Student: An isoleucine sits in a loop just ahead of two prolines on this target, a bacterial RelE-family toxin. How does the minibinder meet it?

The target sequence is: MIQSFGDRETERLSAREPVPSLDPRIARVALRKLRQIDAACRLEDLRIPPGNRLELLRVDRAGQYSIRINDQWRICFKWGDAGPEGVEIVDYH

The starting binder is: DREEYLKELGKLFEKAAKKIIKAAKKGEGKRKSEKFLLLVVEDMPEELKSSAKDFVKKSKEELAQ

Predicted complex (target, then binder):
């Protein structure tokens, strides 16, 4: 279960509230991925589907993981003792 | 080829689903694992959704006995 969000827009989307700044197609995929993150029992479960490309991040987000929405967008999070923390939709260009 | 891609993706999903359900601990853990897998099914190609959903339910029933 997601313990916290890294920004307001990700929190709003997870609550199924409108996020006008986000392309509707991206928002729909992001919401599906957010629900998967919320339901995951173990970090390793997020390796499926393999298109998630579960990755441990470095440098600016060291200690965080990401899963892919598309070539531009990812969802970043920390895997804490009680589950995912700081869950945030991030524009990677 | 798309037909071959769907076959391989289906196999990979089934293998992962069994592993996840088997690794889940007692009632709540198995229920949460099913919820997770059904959400993954919704992220799959349309051609695979029905069979993947059925597989998750069958796997949960078999492991519950």
């Amino acid at each position: 279960m997601i313990q916290s969000f890294g920004d307001r827009e990700t929190e709003r989307l997870s609550a199924r509230e409108p996020v006008p700044s986000l392309d509707p197609r991206i928002a729909r995929v992001a919401l599906r991925k957010l629900r998967q993150i919320d339901a995951a029992c173990r970090l390793e479960d997020l390796r499926i589907p393999p298109g998630n490309r579960l990755e441990l991040l470095r440098v600016d987000r060291a200690g965080q993981y990401s899963i892919r929405i598309n070539d531009q967008w990812r969802i970043c999070f920390k895997w804490g003792d009680a589950g995912p923390e700081g869950v945030e939709i991030v524009d990677y260009h | 080829d798309r037909e071959e891609y769907l076959k391989e993706l289906g196999k990979l999903f089934e293998k992962a689903a069994k592993k996840i359900i088997k690794a889940a601990k007692k009632g709540e853990g198995k229920r949460k694992s099913e919820k997770f897998l059904l959400l993954v099914v919704e992220d799959m190609p349309e051609e695979l959704k029905s069979s993947a959903k059925d597989f998750v339910k069958k796997s949960k029933e078999e492991l519950a006995q």

Tutor: That is target Ile48, which lies against binder Ala16 and Ile20 from helix 1 and Phe36 from helix 2. Helix 2 also runs along the target helix bearing Arg32, Lys33, Gln36 and Ala39. All structures and binding effects here come from computation, and none is measured.

Student: What happens on changing binder leucine 39 to tryptophan and aspartate 43 to asparagine?

Tutor: Both are in helix 2. Leu39 rests on target Arg35 and Gln36, while Asp43 forms salt bridges with target Arg32 and Lys33 and a hydrogen bond with Gln36. The design is a far poorer predicted binder, with no reliable placement on the target. Lost charge or added bulk could be responsible. The start remains the parent sequence.

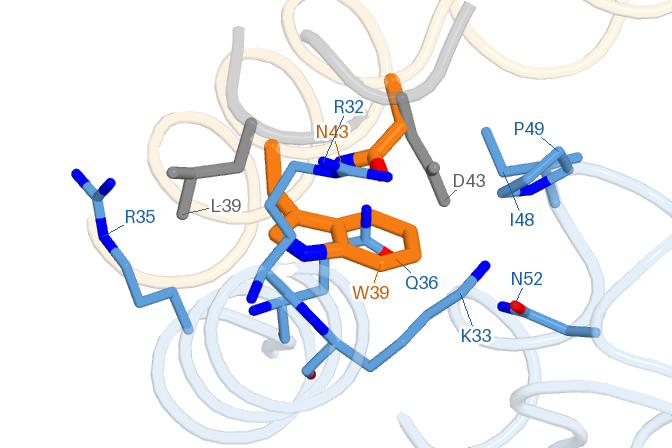
Leucine 39 to tryptophan and aspartate 43 to asparagine are overlaid on the earlier pose near target Arg32, Lys33, Arg35 and Gln36, with old side chains gray, new ones orange and target residues blue. Throughout, dashed lines are the polar contacts of just the one model drawn; a bond that most other predictions lack is treated as absent in the text.

Student: And glycine 29 to glutamate with phenylalanine 36 to arginine?

Tutor: Binder Gly29, in a loop, grazes target Cys41. Phe36 nestles among target Gln36, Ala39, Ala40, Asp45, Leu46 and Ile48. The pair is computed to be highly unfavorable, and the binding mode becomes uncertain. Putting a charge in that largely nonpolar pocket is probably costly, though the loop change may contribute.

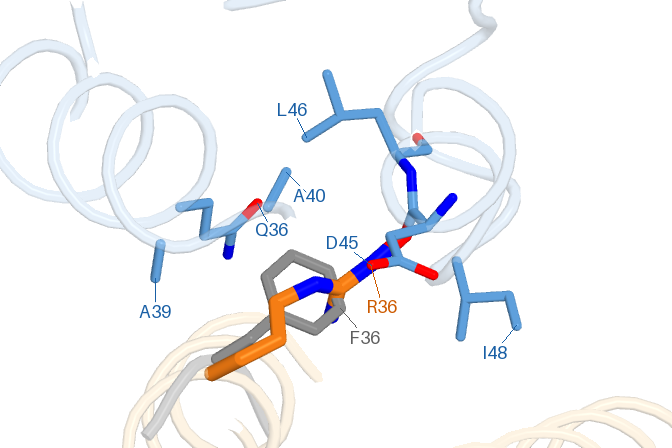
Phenylalanine 36 to arginine is shown with target Ala39, Ala40, Leu46 and Ile48.

Student: What about isoleucine 20 to lysine with leucine 37 to arginine?

Tutor: Ile20 lies against target Asp45 and Ile48, and Leu37, in helix 2, brushes that same isoleucine. This is a much poorer predicted binder, without a dependable docking position. Two positive charges may disrupt the hydrophobic surface that receives target Ile48.

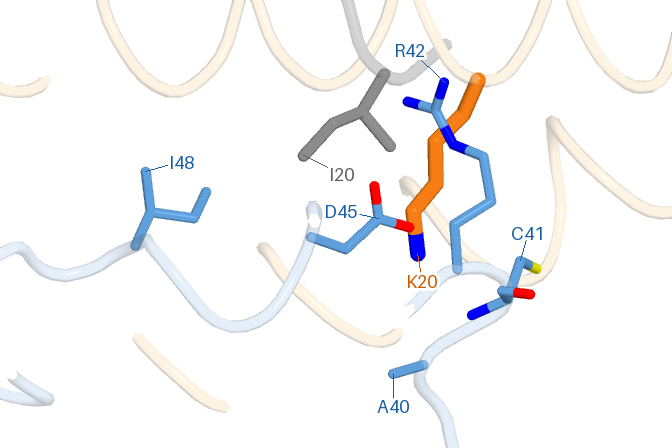
Isoleucine 20 to lysine is overlaid on the earlier pose beside target Asp45 and Ile48.

Student: Suppose we change lysine 35 to valine and leucine 39 to glutamate?

Tutor: Lys35, in helix 2, touches target Ala39, and Leu39 covers target Arg35 and Gln36. The result is computed to be unfavorable. Val35 keeps the alanine contact. Glu39 still meets target Arg35 and keeps a backbone hydrogen bond to Gln36, but stops packing against that glutamine. This loss may outweigh new packing by binder Glu42 and Asp43 against target Arg32.

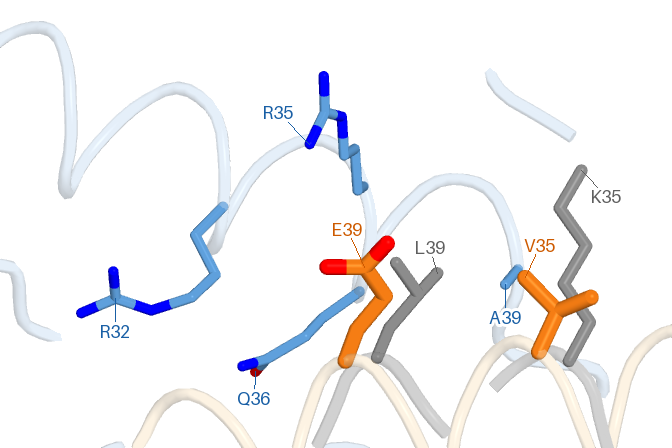
Lysine 35 to valine and leucine 39 to glutamate appear with target Arg35, Gln36 and Ala39.

Student: How does phenylalanine 36 to glycine fare with glutamate 42 to leucine?

Tutor: Phe36 fills its pocket, whereas Glu42, in helix 2, only skims target Arg32. The design is a far poorer predicted binder, and no convincing complex emerges. Glycine would leave the pocket empty, which seems the likelier cause.

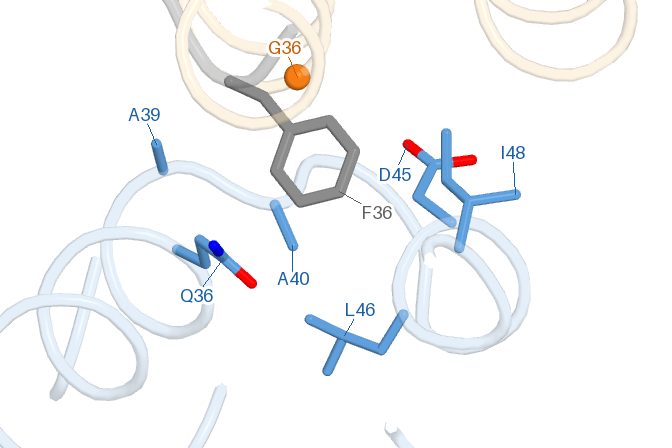
Phenylalanine 36 to glycine is overlaid on the earlier pose among target Ala39, Leu46 and Ile48.

Student: And phenylalanine 36 to tyrosine with aspartate 43 to leucine?

Tutor: The originals supply the pocket ring and the salt bridges to target Arg32 and Lys33. Replacing them is computed to be strongly unfavorable, leaving the interface unresolved. Tyrosine may bury an unpaired hydroxyl, and leucine cannot form salt bridges, but these effects cannot be separated.

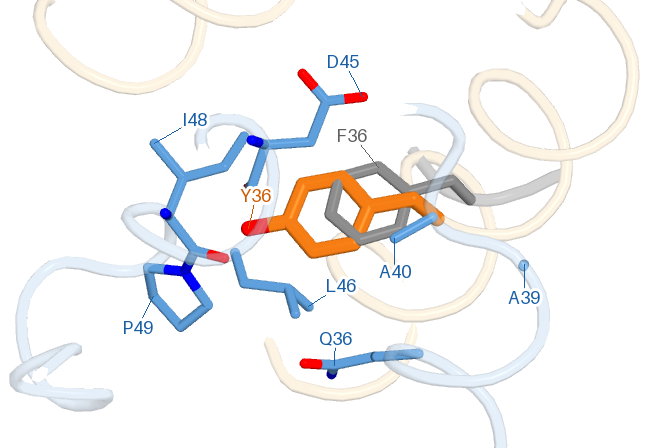
Phenylalanine 36 to tyrosine is overlaid on the earlier pose among target Gln36, Asp45, Leu46 and Ile48.

Student: What of phenylalanine 36 to arginine with aspartate 43 to asparagine?

Tutor: Again, Phe36 sits beside target Ile48 and Asp43 faces the basic pair. This is a much poorer predicted binder, with no settled orientation. Plausibly, charging the nonpolar contact and neutralizing the charged one mismatches both regions.

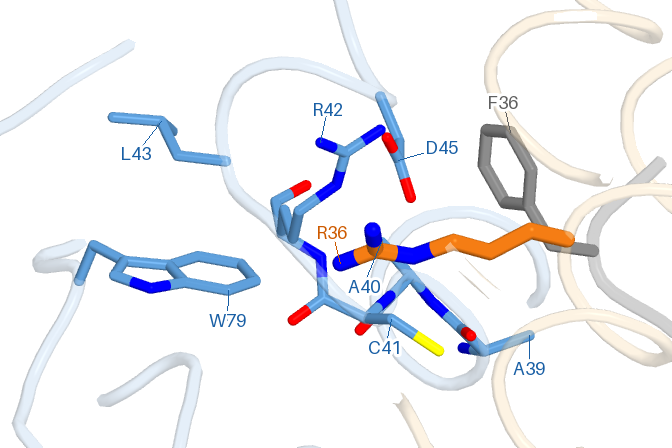
Phenylalanine 36 to arginine is overlaid on the earlier pose near target Ala40, Cys41, Arg42 and Asp45.

Student: In helix 1, what about leucine 12 to methionine and isoleucine 20 to asparagine?

Tutor: Leu12 lightly touches target Ile48 and Pro50, and Ile20 leans on target Asp45 and Ile48. The combination is computed to be unfavorable. Met12 packs against the proline, while Asn20 hydrogen-bonds to the aspartate but loses the isoleucine. The polar bond may not repay the lost hydrophobic packing.

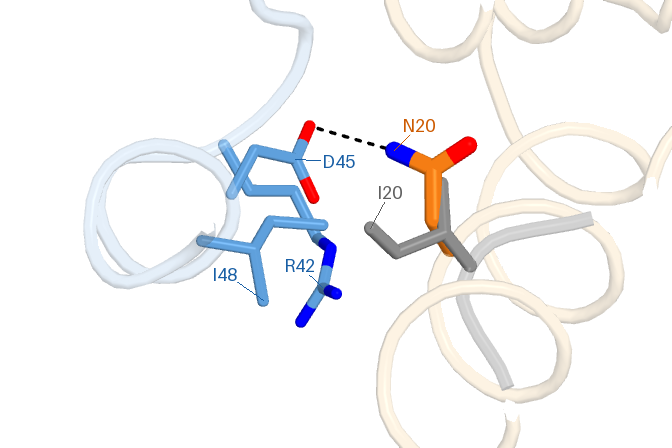
Isoleucine 20 to asparagine is shown with target Arg42, Asp45 and Ile48.

Student: And phenylalanine 36 to serine with aspartate 43 to threonine?

Tutor: Both originals contact target Gln36, one from the pocket and one beside the basic pair. The design is a far poorer predicted binder and cannot be placed reliably. Small, neutral hydroxyl side chains presumably replace neither the ring's bulk nor the acid's charge.

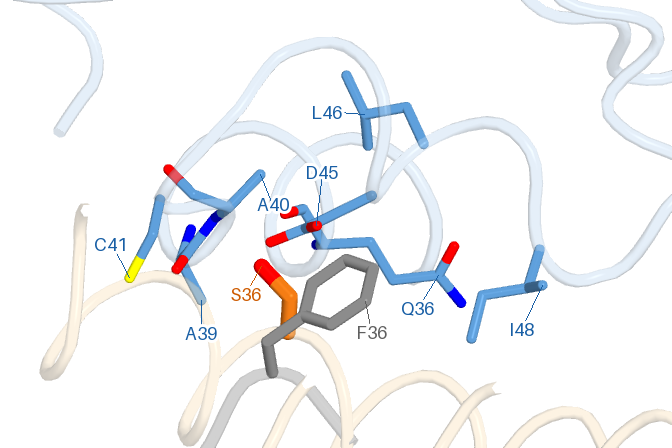
Phenylalanine 36 to serine is overlaid on the earlier pose among target Gln36, Ala40 and Ile48.

Student: What do valine 56 to lysine and glutamate 62 to tyrosine do?

Tutor: Both positions are in helix 3, without lasting target contact. The changes are computed to be very unfavorable, and the bound arrangement is uncertain. Contacts do not explain this, though lysine might disturb the binder's own fold.

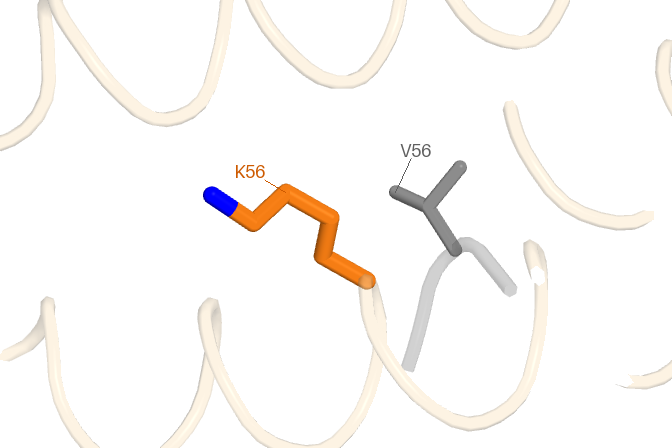
Valine 56 to lysine is shown with no target residue close enough to draw.

Student: How about leucine 12 to phenylalanine with leucine 37 to arginine?

Tutor: Both leucines graze target Ile48, and Leu12 also skims target Pro50. This is a much poorer predicted binder, lacking a trustworthy fit. Both designs containing Arg37 fare badly, suggesting that charge is unwelcome there, although neither isolates it.

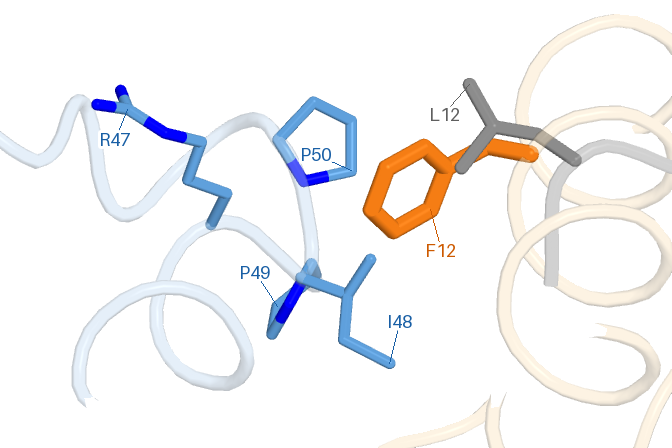
Leucine 12 to phenylalanine is overlaid on the earlier pose near target Ile48, Pro49 and Pro50.

Student: And lysine 32 to arginine with serine 50 to valine?

Tutor: Binder Lys32, in helix 2, rests against target Ala39 and Cys41. Ser50, in helix 3, has no consistent target contact. The design is a better predicted binder and becomes the parent sequence, keeping both changes. Binder Arg32 still touches target Cys41 and adds hydrogen bonds to the backbone of target Asp38 and Ala40. Its guanidinium group can reach several carbonyls at once, a plausible reason for the gain. Val50 stays off the interface but could help indirectly.

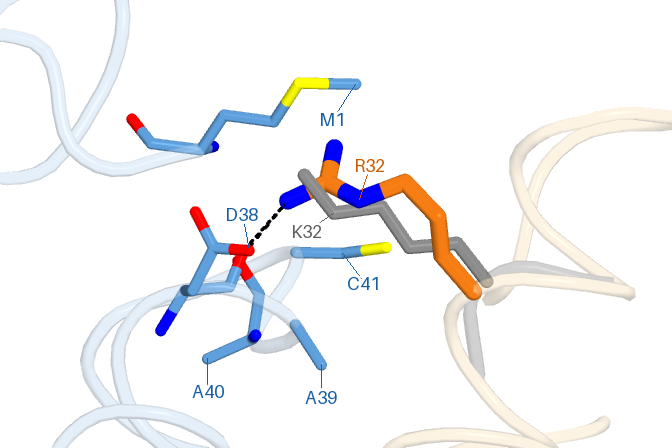
Lysine 32 to arginine is shown with target Asp38, Ala40 and Cys41.

Student: From there, what about leucine 9 to phenylalanine and arginine 32 to asparagine?

Tutor: Leu9, in helix 1, meets target Pro50, and binder Arg32 makes those backbone bonds. The pair is computed to be highly unfavorable. Phe9 reaches target Pro49 as well as Pro50, and binder Asp43 also gains Pro49. However, Asn32 only grazes target Ala39 and Cys41, and binder Ile20 loses target Ile48. Asparagine is probably too short to reach the carbonyls.

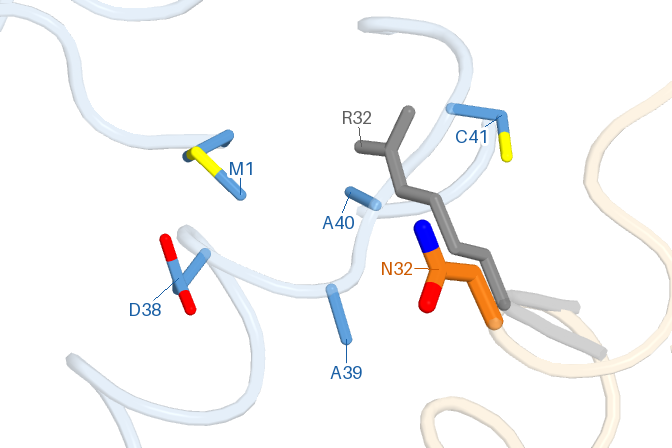
Arginine 32 to asparagine appears with target Asp38, Ala39, Ala40 and Cys41.

Student: And leucine 9 to methionine with arginine 32 to glutamate?

Tutor: The same proline contact and backbone bonds are involved. This design is a poorer predicted binder. Met9 keeps target Pro50, but Glu32 merely brushes target Ala39 and Cys41. A carboxylate cannot donate hydrogen bonds to carbonyls, which likely explains the decline.

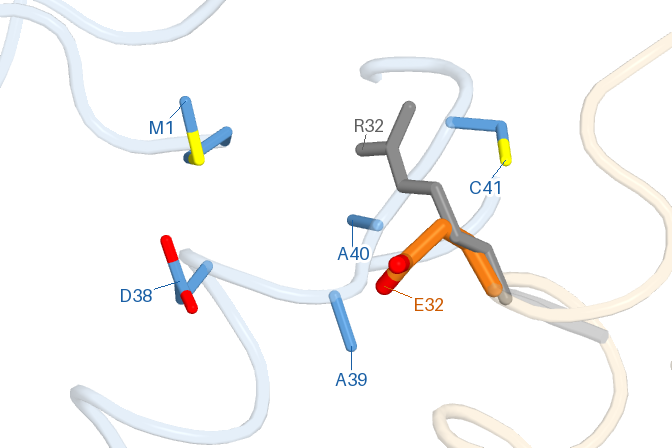
Arginine 32 to glutamate appears with target Asp38, Ala39, Ala40 and Cys41.

Student: What follows from phenylalanine 13 to tyrosine and isoleucine 20 to glutamate?

Tutor: Phe13, in helix 1, skims target Ile48, while Ile20 contacts it and target Asp45. The changes are computed to be strongly unfavorable, with no credible bound arrangement. Glutamate may repel that aspartate. Positive, neutral polar and negative replacements for Ile20 all accompany losses, hinting that its hydrophobicity matters.

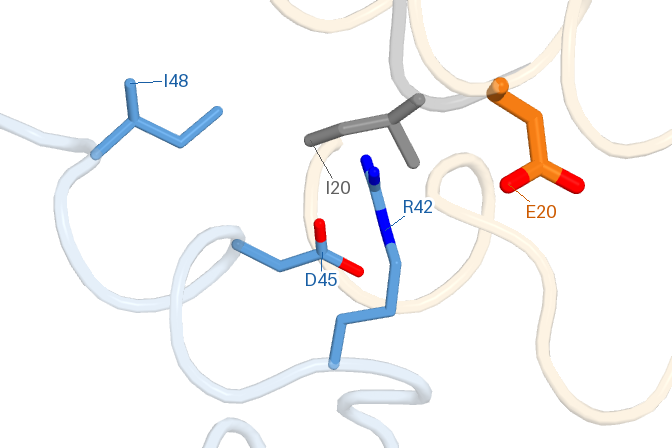
Isoleucine 20 to glutamate is overlaid on the earlier pose near target Arg42, Asp45 and Ile48.

Student: And lysine 35 to methionine with glutamate 42 to tryptophan?

Tutor: Lys35 lies on target Ala39, and Glu42 just reaches target Arg32 and Arg35. This is a far poorer predicted binder whose position is unclear. Those modest contacts hardly explain it, though trading an acid for a bulky ring near two arginines could hurt.

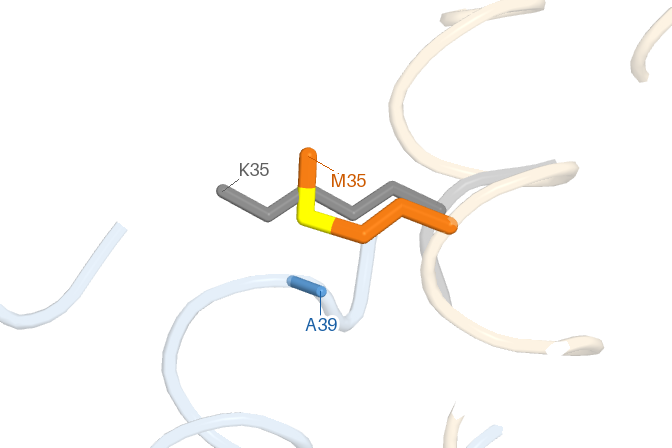
Lysine 35 to methionine is shown beside target Ala39.

Student: What about leucine 12 to valine and leucine 39 to tyrosine?

Tutor: In this parent sequence, Leu12 rests on target Pro50, and Leu39 on target Arg35 and Gln36. The pair is computed to be roughly neutral and is not kept. Val12 retains the proline. Tyr39 keeps both packing partners and adds target Ala39, but loses the backbone hydrogen bond to Gln36. Position 39 apparently has room for a ring.

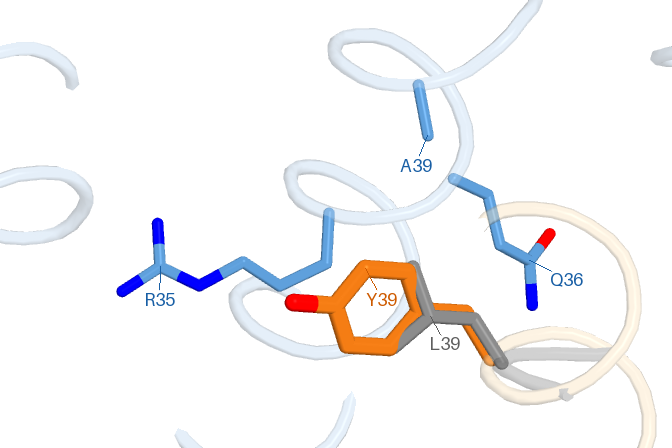
Leucine 39 to tyrosine appears with target Arg35, Gln36 and Ala39.

Student: And alanine 17 to glycine with aspartate 43 to glutamate?

Tutor: Ala17, in helix 1, makes no persistent target contact, while Asp43 engages target Arg32, Lys33 and Gln36. The result is computed to be favorable, and both changes enter the parent sequence. Glu43 keeps the Lys33 salt bridge and Gln36 hydrogen bond, and packs against target Pro49 and Arg32, giving up the salt bridge to the latter. Binder Ala23 gains target Arg42 and binder Arg32 gains target Met1, while Leu39 loses its backbone hydrogen bond. The longer acid may let the binder settle more snugly, though Gly17 could contribute.

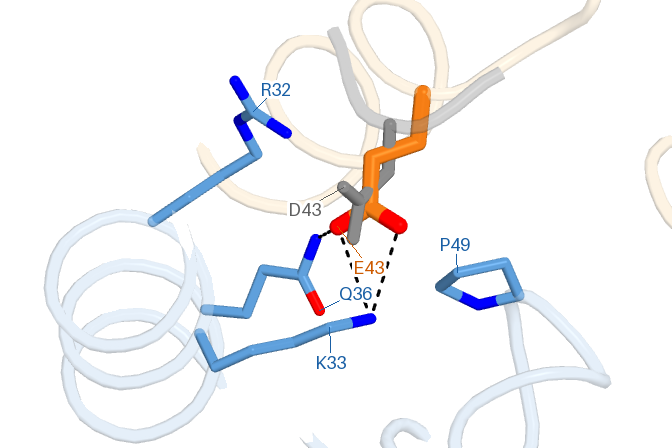
Aspartate 43 to glutamate is shown with target Arg32, Lys33, Gln36 and Pro49.

Student: How do arginine 32 to histidine and lysine 35 to glycine fare?

Tutor: Binder Arg32 touches target Met1 and Cys41 and bonds to the backbone of Asp38 and Ala40. Lys35 covers target Ala39. The design is a much poorer predicted binder, with no well-defined complex. Histidine probably lacks the reach, and glycine may loosen helix 2.

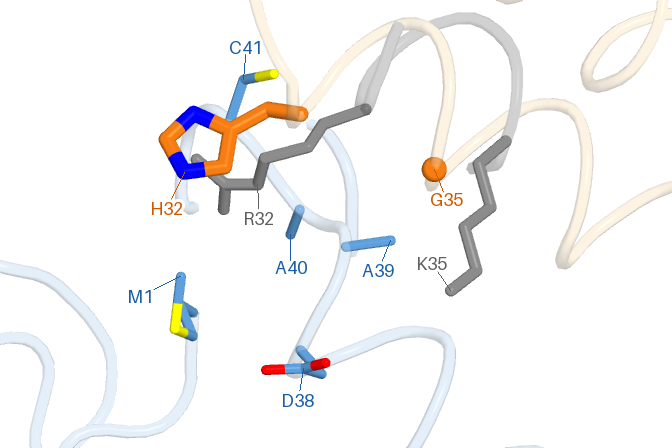
Arginine 32 to histidine and lysine 35 to glycine appear with target Met1, Asp38, Ala39 and Cys41.

Student: Which design is best overall?

Tutor: The one combining lysine 32 to arginine, serine 50 to valine, alanine 17 to glycine and aspartate 43 to glutamate. It is a far better predicted binder than the start, with a confidently modelled interface.

Its sequence is: DREEYLKELGKLFEKAGKKIIKAAKKGEGKRRSEKFLLLVVEEMPEELKVSAKDFVKKSKEELAQ

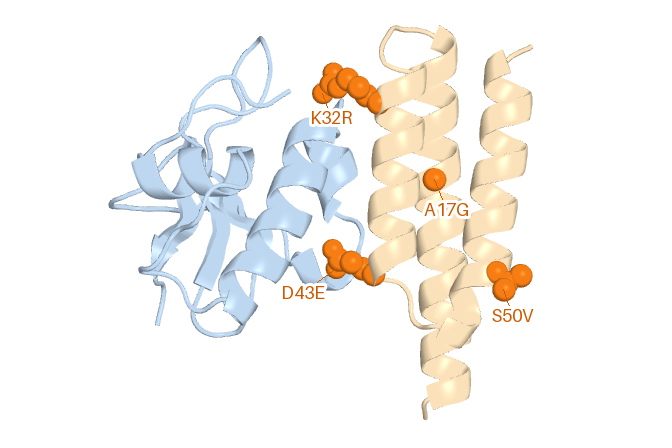
The whole final complex shows the target in pale blue and the binder in pale orange, with side chains that differ from the start as orange spheres.

Student: So what does this target want from a binder?

Tutor: Because the changes come in pairs, individual preferences are inferred. The predictions favor phenylalanine at binder position 36, in the pocket beside target Ile48, with a long polar side chain on either side: arginine at 32 for the backbone of target Asp38 and Ala40, and glutamate at 43 for target Lys33 and Gln36.

They also favor nonpolar residues at binder positions 9, 12, 16, 20 and 40, facing the target stretch from Asp45 to Pro50, and leucine or tyrosine at 39 over target Arg35 and Gln36. They disfavor replacing Phe36 with anything small or polar, shortening binder Arg32, neutralizing position 43, making position 20 polar, or putting arginine at 37. Even helix 3, away from the interface, needs care.